Side-chain swaps in an antibody Fv designed against CspD

The target was cold shock-like protein CspD: MATGIVKWFNNAKGYGFVTPDDGDQDVFVHFSAIEMDGYRTLKEGQRVEFEVEQGPKGLHAQNLHAATPAM

The starting Fv, with its heavy (H:) and light (L:) chains each numbered sequentially: VH: QVQLVQSGAEVKKPGASVKVSCKASGYNFTKDRMHWVRQAPGQGLEWMGRIVVDVSKTKYAPRLQDRVTMTRDTSTSTVYMELSSLRSEDTAVYYCARLGTSRDYEDYWGQGTTVTVSS VL: DVVMTQSPLSLPVTLGQPASISCKSSQSLLTSLGTNKLNWFQQRPGQSPRRLIYEASNRASGVPDRFSGSGSGTDFTLKISRVEAEDVGVYYCMQDIESPYTFGQGTRLEIK

Modelled complex:
Amino acid sequence: MATGIVKWFNNAKGYGFVTPDDGDQDVFVHFSAIEMDGYRTLKEGQRVEFEVEQGPKGLHAQNLHAATPAM
Amino acid sequence: QVQLVQSGAEVKKPGASVKVSCKASGYNFTKDRMHWVRQAPGQGLEWMGRIVVDVSKTKYAPRLQDRVTMTRDTSTSTVYMELSSLRSEDTAVYYCARLGTSRDYEDYWGQGTTVTVSS
Amino acid sequence: DVVMTQSPLSLPVTLGQPASISCKSSQSLLTSLGTNKLNWFQQRPGQSPRRLIYEASNRASGVPDRFSGSGSGTDFTLKISRVEAEDVGVYYCMQDIESPYTFGQGTRLEIK
Repeated sequence: MATGIVKWFNNAKGYGFVTPDDGDQDVFVHFSAIEMDGYRTLKEGQRVEFEVEQGPKGLHAQNLHAATPAM
Repeated sequence: QVQLVQSGAEVKKPGASVKVSCKASGYNFTKDRMHWVRQAPGQGLEWMGRIVVDVSKTKYAPRLQDRVTMTRDTSTSTVYMELSSLRSEDTAVYYCARLGTSRDYEDYWGQGTTVTVSS
Repeated sequence: DVVMTQSPLSLPVTLGQPASISCKSSQSLLTSLGTNKLNWFQQRPGQSPRRLIYEASNRASGVPDRFSGSGSGTDFTLKISRVEAEDVGVYYCMQDIESPYTFGQGTRLEIK
């Protein structure tokens, strides 16, 4: 389980990228990977938790959901 | 207007510590990372580490890891870099920098803070 | 750590002539997304560094089109098509594929 921040997300096209806290490479997120009730959207700067998988087009997020900063 | 404003020059003796501040304004400070890069006189650039601001999660260059600490104060939009057990080779200009990644490569650099370590 | 090796380290150039700087990395900088995590920075005398090129070949905002980057994997080049007086300074390549981020030794460009 990784944590990170949404770099950008295009709500009309349903995809974007997250920057993992412990990684140096951005991870692709498709709206179908977003776990939330209602409309699946993300905002720039939103903190998230997710799994990283190697997909056909590179690293992508799965089981993505909103998170609060852990201290 | 984005600005990174660093604290003033410091003169230190070997074995002391220095804490440099970097105050951010004009962008979403807590949604980003802050990097520290130093440059000894007449030398190249050395990445020291970075902090993920909102969770205070750090990563340091291995050769500095036991002497460097990066912290932040979100209420003042300020990050800090503290370097302990100073040696003469730590004499350098220290920069804070917001370095972009992916499709957001807008960089912001502080003005630099000169730290002189002399016996 | 990824070692970045620049050549030449000193580059005297006549005004209006082209300049070329090489950077080689000890490991591939190409990500699974097909991007190279290689950057070029310029440091003018007395100033903070400024990014010129990101992802090997893209000019940063406000960078003149006489600057171009090329290469992939481990071999990269920065070119200046016509050197101007304002181009005097030190040029660094930097990798940001993995921490610690590392810079080349720098190439000092001077007008001869």

All structures described here, and all gains, losses and neutral effects, are computational estimates rather than measurements.

Trial 1. H:R33S+L:Y101E weakened predicted affinity, so the starting design stayed. In CDR-H1, H:R33 had formed a salt bridge with target D24 and hydrogen bonds to the backbone of target P20 and G23. L:Y101 in CDR-L3 had both packed against and hydrogen-bonded to that same aspartate. The variant could not be placed reliably, plausibly because the pair removed a positive partner and introduced a negative charge beside an acidic loop.

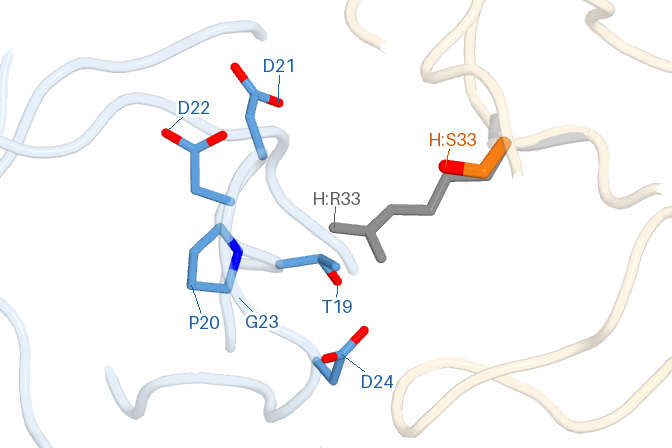
H:R33S overlaid on the earlier pose beside target T19 through D24, with the old side chain gray, the new one orange and target residues blue. Throughout, dashed lines are the polar contacts of just the one model drawn; the discussion ignores those that don't recur across predictions.

Trial 2. L:D96R was a predicted impairment and was dropped. The CDR-L3 aspartate had only grazed target D24, and although arginine looked like a better charge match, the variant had no dependable binding pose. That faint original contact did not explain the loss.

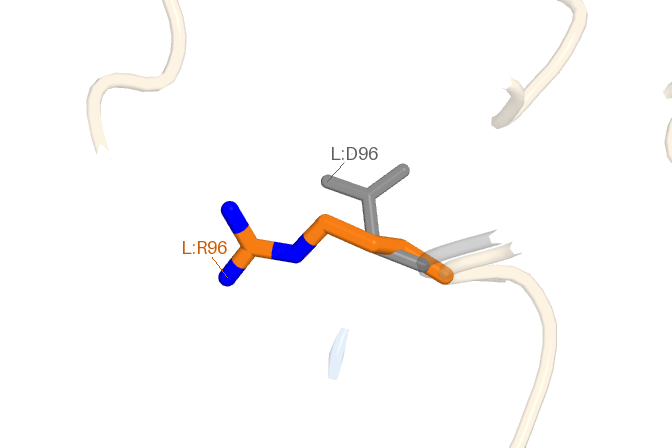
L:D96R overlaid on the earlier pose, with no target residue near enough to draw.

Trial 3. The binder bearing L:I97L was predicted to perform like the best design so far. Both side chains just brushed target D24 and Q25 from CDR-L3, so moving a branch point at the interface's edge apparently mattered little. The swap was not kept.

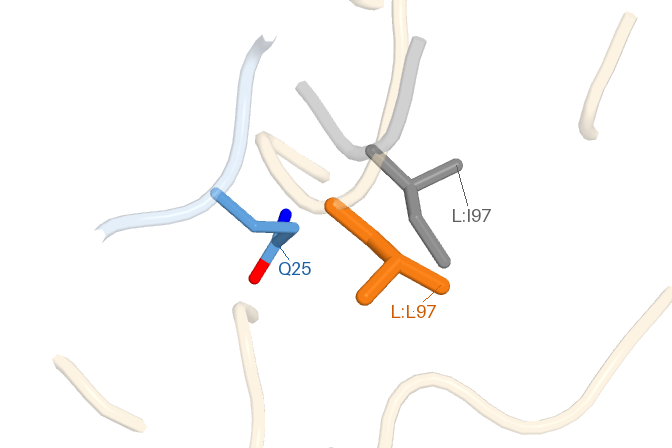
L:I97L beside target Q25.

Trial 4. As a result of H:R50Y+H:V52A+H:R103I, predicted affinity fell. In CDR-H2, H:R50 had hydrogen-bonded to the backbone of target D21 while H:V52 packed against that residue. H:R103 in CDR-H3 had rested on target W8. With all three changed and no trustworthy pose, the loss could not be assigned to one swap, and the set was discarded.

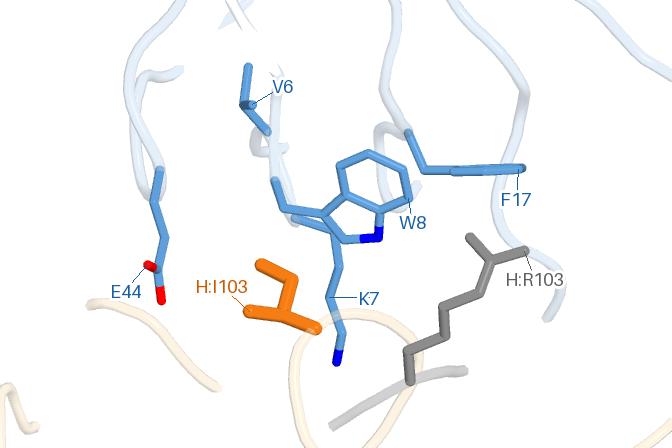
H:R103I overlaid on the earlier pose near target K7, W8 and F17.

Trial 5. L:K37I was computed to be about neutral for binding and was not retained. Neither residue at this CDR-L1 position touched the target consistently. Elsewhere, the H:N28 backbone gained a hydrogen bond to target E44 and H:D32 settled against target K7, without a clear net benefit.

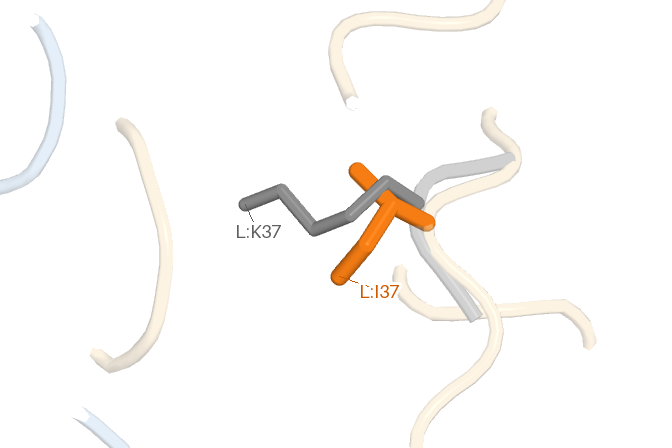
L:K37I with the old binder overlaid on the new pose and no target residue close enough to show.

Trial 6. Relative to the best design so far, H:R98E made the modelled interaction weaker and was rejected. H:R98 had sat near target K7, an apparent repulsion that glutamate might have relieved, yet the variant's placement became uncertain. The arginine may have supported CDR-H3 from its base, but its target contacts offered no explanation.

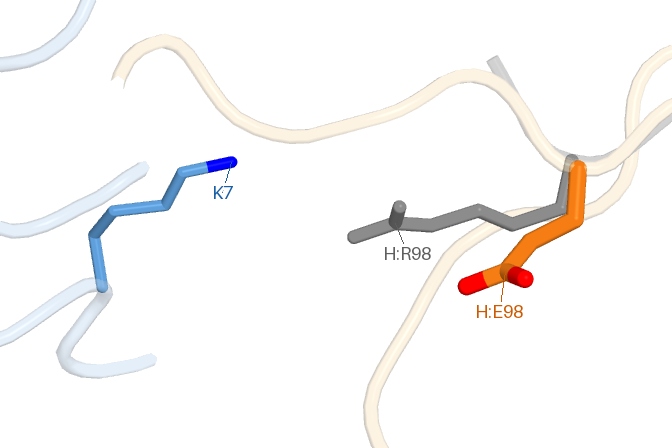
H:R98E overlaid on the earlier pose near target K7.

Trial 7. H:V55W lowered predicted affinity, so valine stayed. From CDR-H2 it had packed against target R47 and P69, whereas the tryptophan variant gave no convincing pose. The bulky indole was probably too large for a spot that accommodated a compact hydrophobic group.

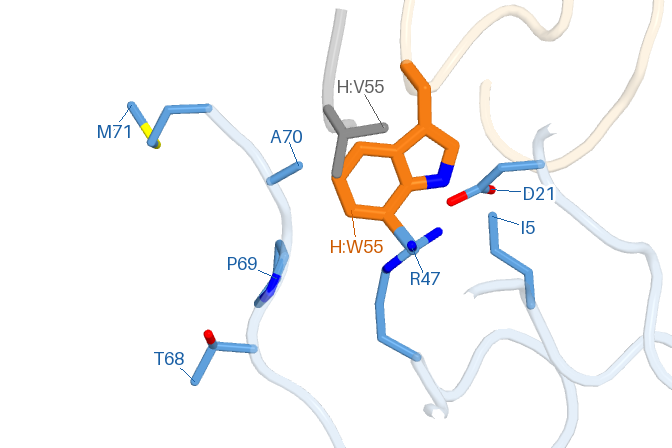
H:V55W with target I5, D21, R47 and P69 among its neighbours.

Trial 8. H:S102T+L:S32I+L:L33F came out as a predicted impairment and was set aside. H:S102 in CDR-H3 had hydrogen-bonded to target D26. In CDR-L1, L:S32 had skimmed target Q54 and K57 through L59, and L:L33 had leaned on target G58. All three swaps added bulk, so crowding was possible, but there was no reliable pose in which to check.

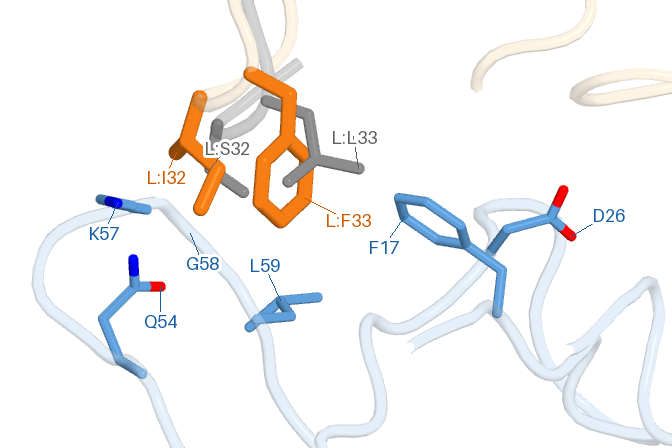
L:S32I+L:L33F overlaid on the earlier pose near target Q54, K57, G58 and L59.

Trial 9. The binder bearing H:R33T+H:R103E underperformed the best design so far in the predictions, and neither swap was kept. Threonine could not reproduce the H:R33 salt bridge to target D24, and glutamate replaced the arginine lying against target W8. The binding mode was unresolved, though losing two positive charges and adding a negative one likely suited this acidic site poorly.

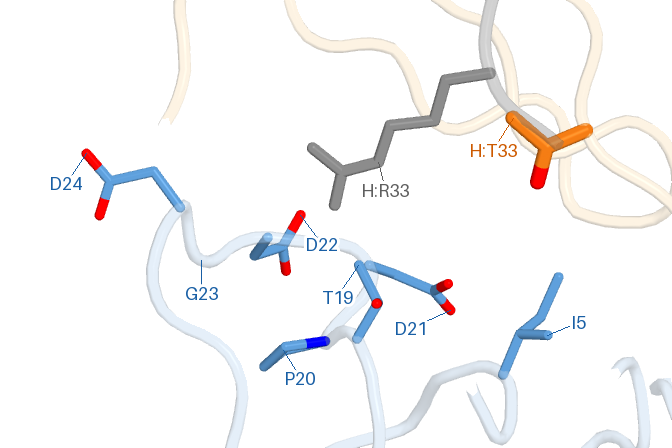
H:R33T with target I5 and T19 through D24.

Trial 10. With H:R33W, computed affinity declined, and arginine was retained. This trial isolated the position that had held target P20, G23 and D24, and again no firm pose emerged. Size alone did not substitute for arginine, which suggested that its charge and hydrogen-bond donors were what counted.

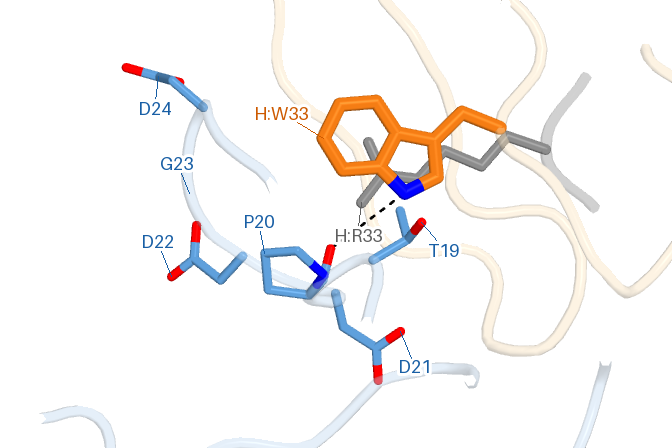
H:R33W beside target T19 through D24.

Trial 11. H:R33N+H:R103I+H:D104N was predicted to be unfavorable for binding, leaving the starting design in place. The swaps replaced the partners of target D24 and W8, plus a CDR-H3 aspartate in marginal contact with target K7. The new contacts could not be established. Neutral asparagine fitted the pattern of losses whenever H:R33 was replaced, although the other swaps may have contributed.

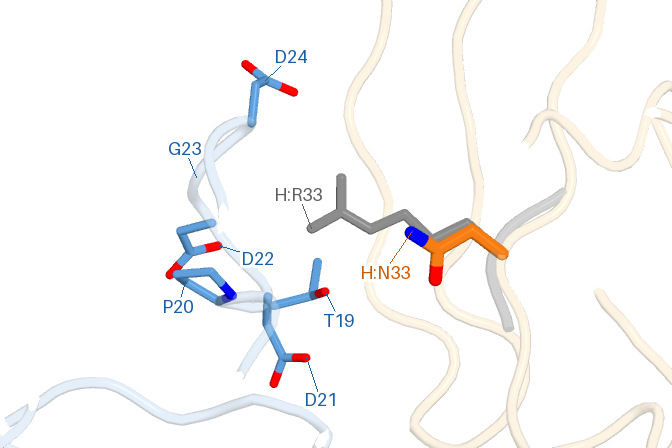
H:R33N overlaid on the earlier pose beside target T19 through D24.

Trial 12. Relative to the best design so far, H:K31N+L:K37R made the predicted interaction stronger, and both swaps were carried forward. In CDR-H1, H:K31 had packed against target G45, whereas H:N31 hydrogen-bonded through its backbone to target T19. L:R37 reached target Q25, where lysine had made no lasting contact. Meanwhile H:N28 gained a hydrogen bond to target E44 and H:R103 met target F28, although H:D32 came near the like-charged target D26. The spread of changes suggested that the interface had resettled, and neither swap could be credited alone.

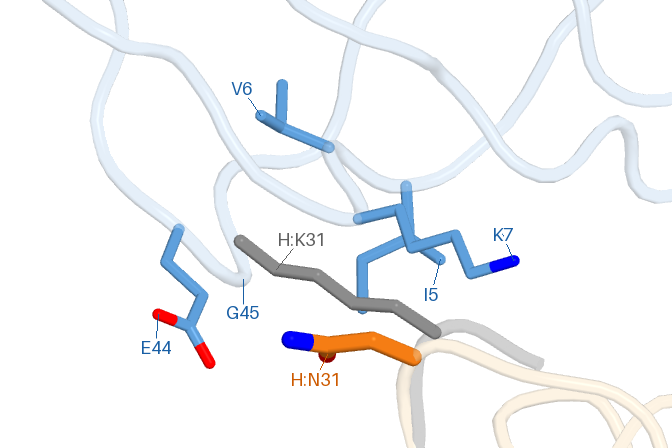
H:K31N near target I5, K7, E44 and G45, with the old binder overlaid on the new pose.

Trial 13. H:T58I+H:S102D+L:L33M improved predicted affinity and gave the new best design so far. H:S102 had by then only grazed target Q25 and D26, while aspartate hydrogen-bonded to the latter's backbone, showing how a carboxylate could engage even an acidic residue. L:M33 preserved leucine's packing against target Q54 and G58, and neither H:T58 nor H:I58 in CDR-H2 made a steady contact. The close approach of H:D32 to target D26 also disappeared. That relief and the new bond may have helped, but the swaps were not tested separately.

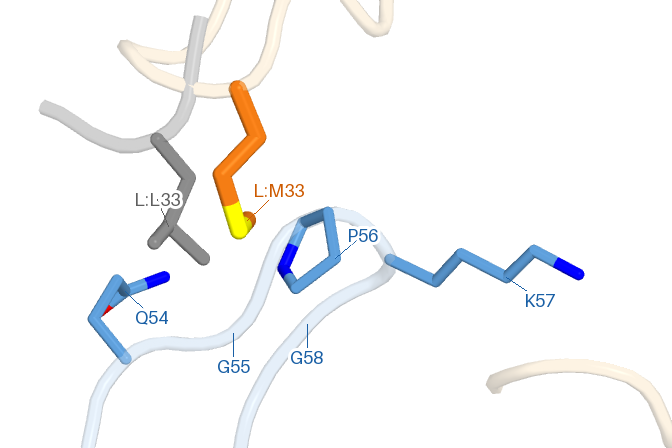
L:L33M beside target Q54 through G58.

Trial 14. H:V52A was a large predicted impairment and was discarded. Valine had packed against target D21, which alanine scarcely reached. Removing two methyl groups probably left a gap against the acidic loop, so this swap may also have contributed to the loss in trial 4.

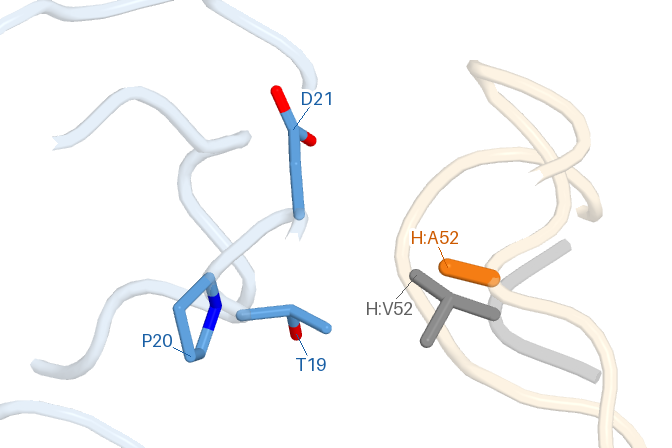
H:V52A with target T19, P20 and D21.

Trial 15. The binder bearing H:D54K was predicted to fall far short of the best design so far, so aspartate stayed. Both residues packed against target I5 from CDR-H2, but lysine lost the salt bridge to target R47. The likely lesson was that charge had to match locally, and this part of the target was positive.

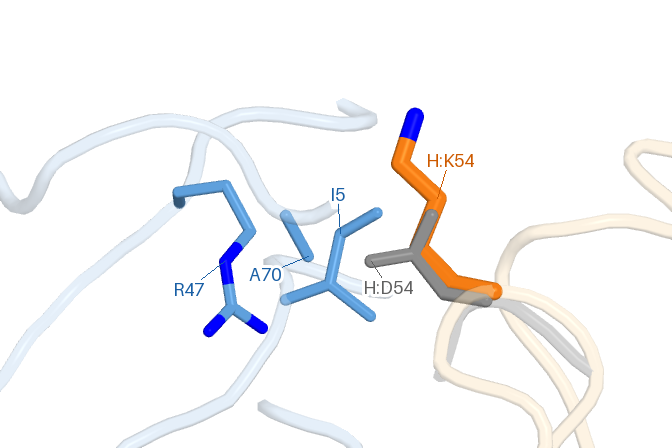
H:D54K with target I5, R47 and A70.

Trial 16. As a result of H:N31T, predicted affinity rose, and the swap was kept. Threonine maintained the backbone hydrogen bond to target T19 and packed against target K7 instead of I5, while H:N28 lost its hydrogen bond to target E44. The short, branched side chain may have fitted this strand better than asparagine or lysine, enough to offset that loss.

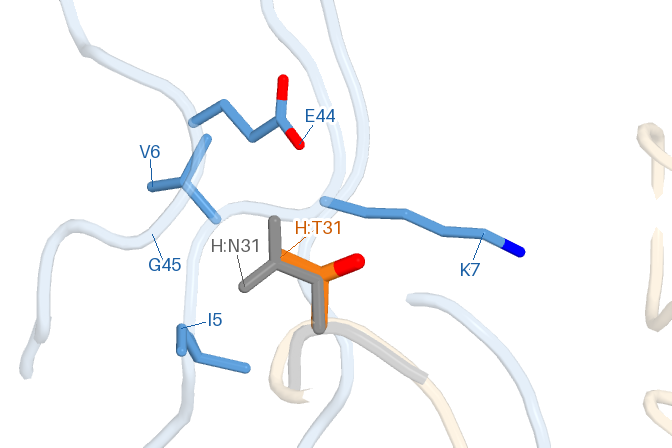
H:N31T near target I5, K7, E44 and G45.

The best design overall carried H:K31T+H:T58I+H:S102D+L:L33M+L:K37R, had a confidently modelled interface and was predicted to bind far better than the start: VH: QVQLVQSGAEVKKPGASVKVSCKASGYNFTTDRMHWVRQAPGQGLEWMGRIVVDVSKIKYAPRLQDRVTMTRDTSTSTVYMELSSLRSEDTAVYYCARLGTDRDYEDYWGQGTTVTVSS VL: DVVMTQSPLSLPVTLGQPASISCKSSQSLLTSMGTNRLNWFQQRPGQSPRRLIYEASNRASGVPDRFSGSGSGTDFTLKISRVEAEDVGVYYCMQDIESPYTFGQGTRLEIK

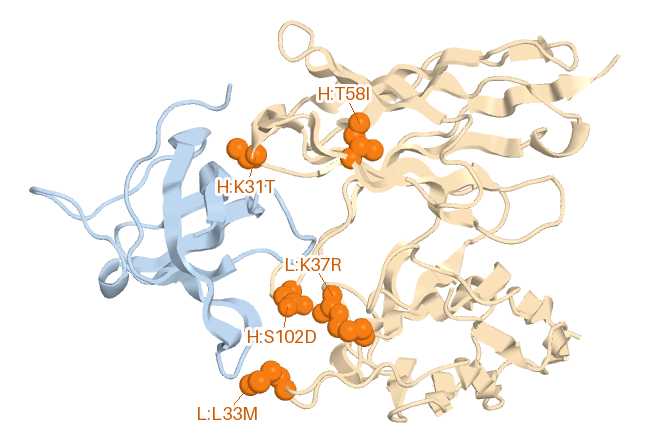
The whole final complex, with the target pale blue, the binder pale orange and side chains that differ from the start as orange spheres.

For this target, the predictions favored positive side chains facing the acidic loop from D21 to D26. In the final model H:R33 formed salt bridges with target D24 and D26, H:R50 and H:K59 with target D24, and H:K57 with target D22. The neighbouring basic residues took acidic partners, with H:D54 on target R47, and H:D32 and H:D104 on target K7.

For packing, the predictions favored compact, branched side chains: H:V52 and H:V55 against target D21, and H:T31 against target K7. Longer ones covered the adjoining surface, with H:R103 on target F17, F28 and K57, and L:M33 on target Q54 and P56. Support for those two, as for H:I58, H:D102 and L:R37, came only from combined swaps.

The predictions argued against replacing H:R33, shrinking H:V52, putting a bulky ring at H:V55 or reversing the charge of H:D54. They also disfavored flipping H:R98 or L:D96 merely because a like charge lay nearby.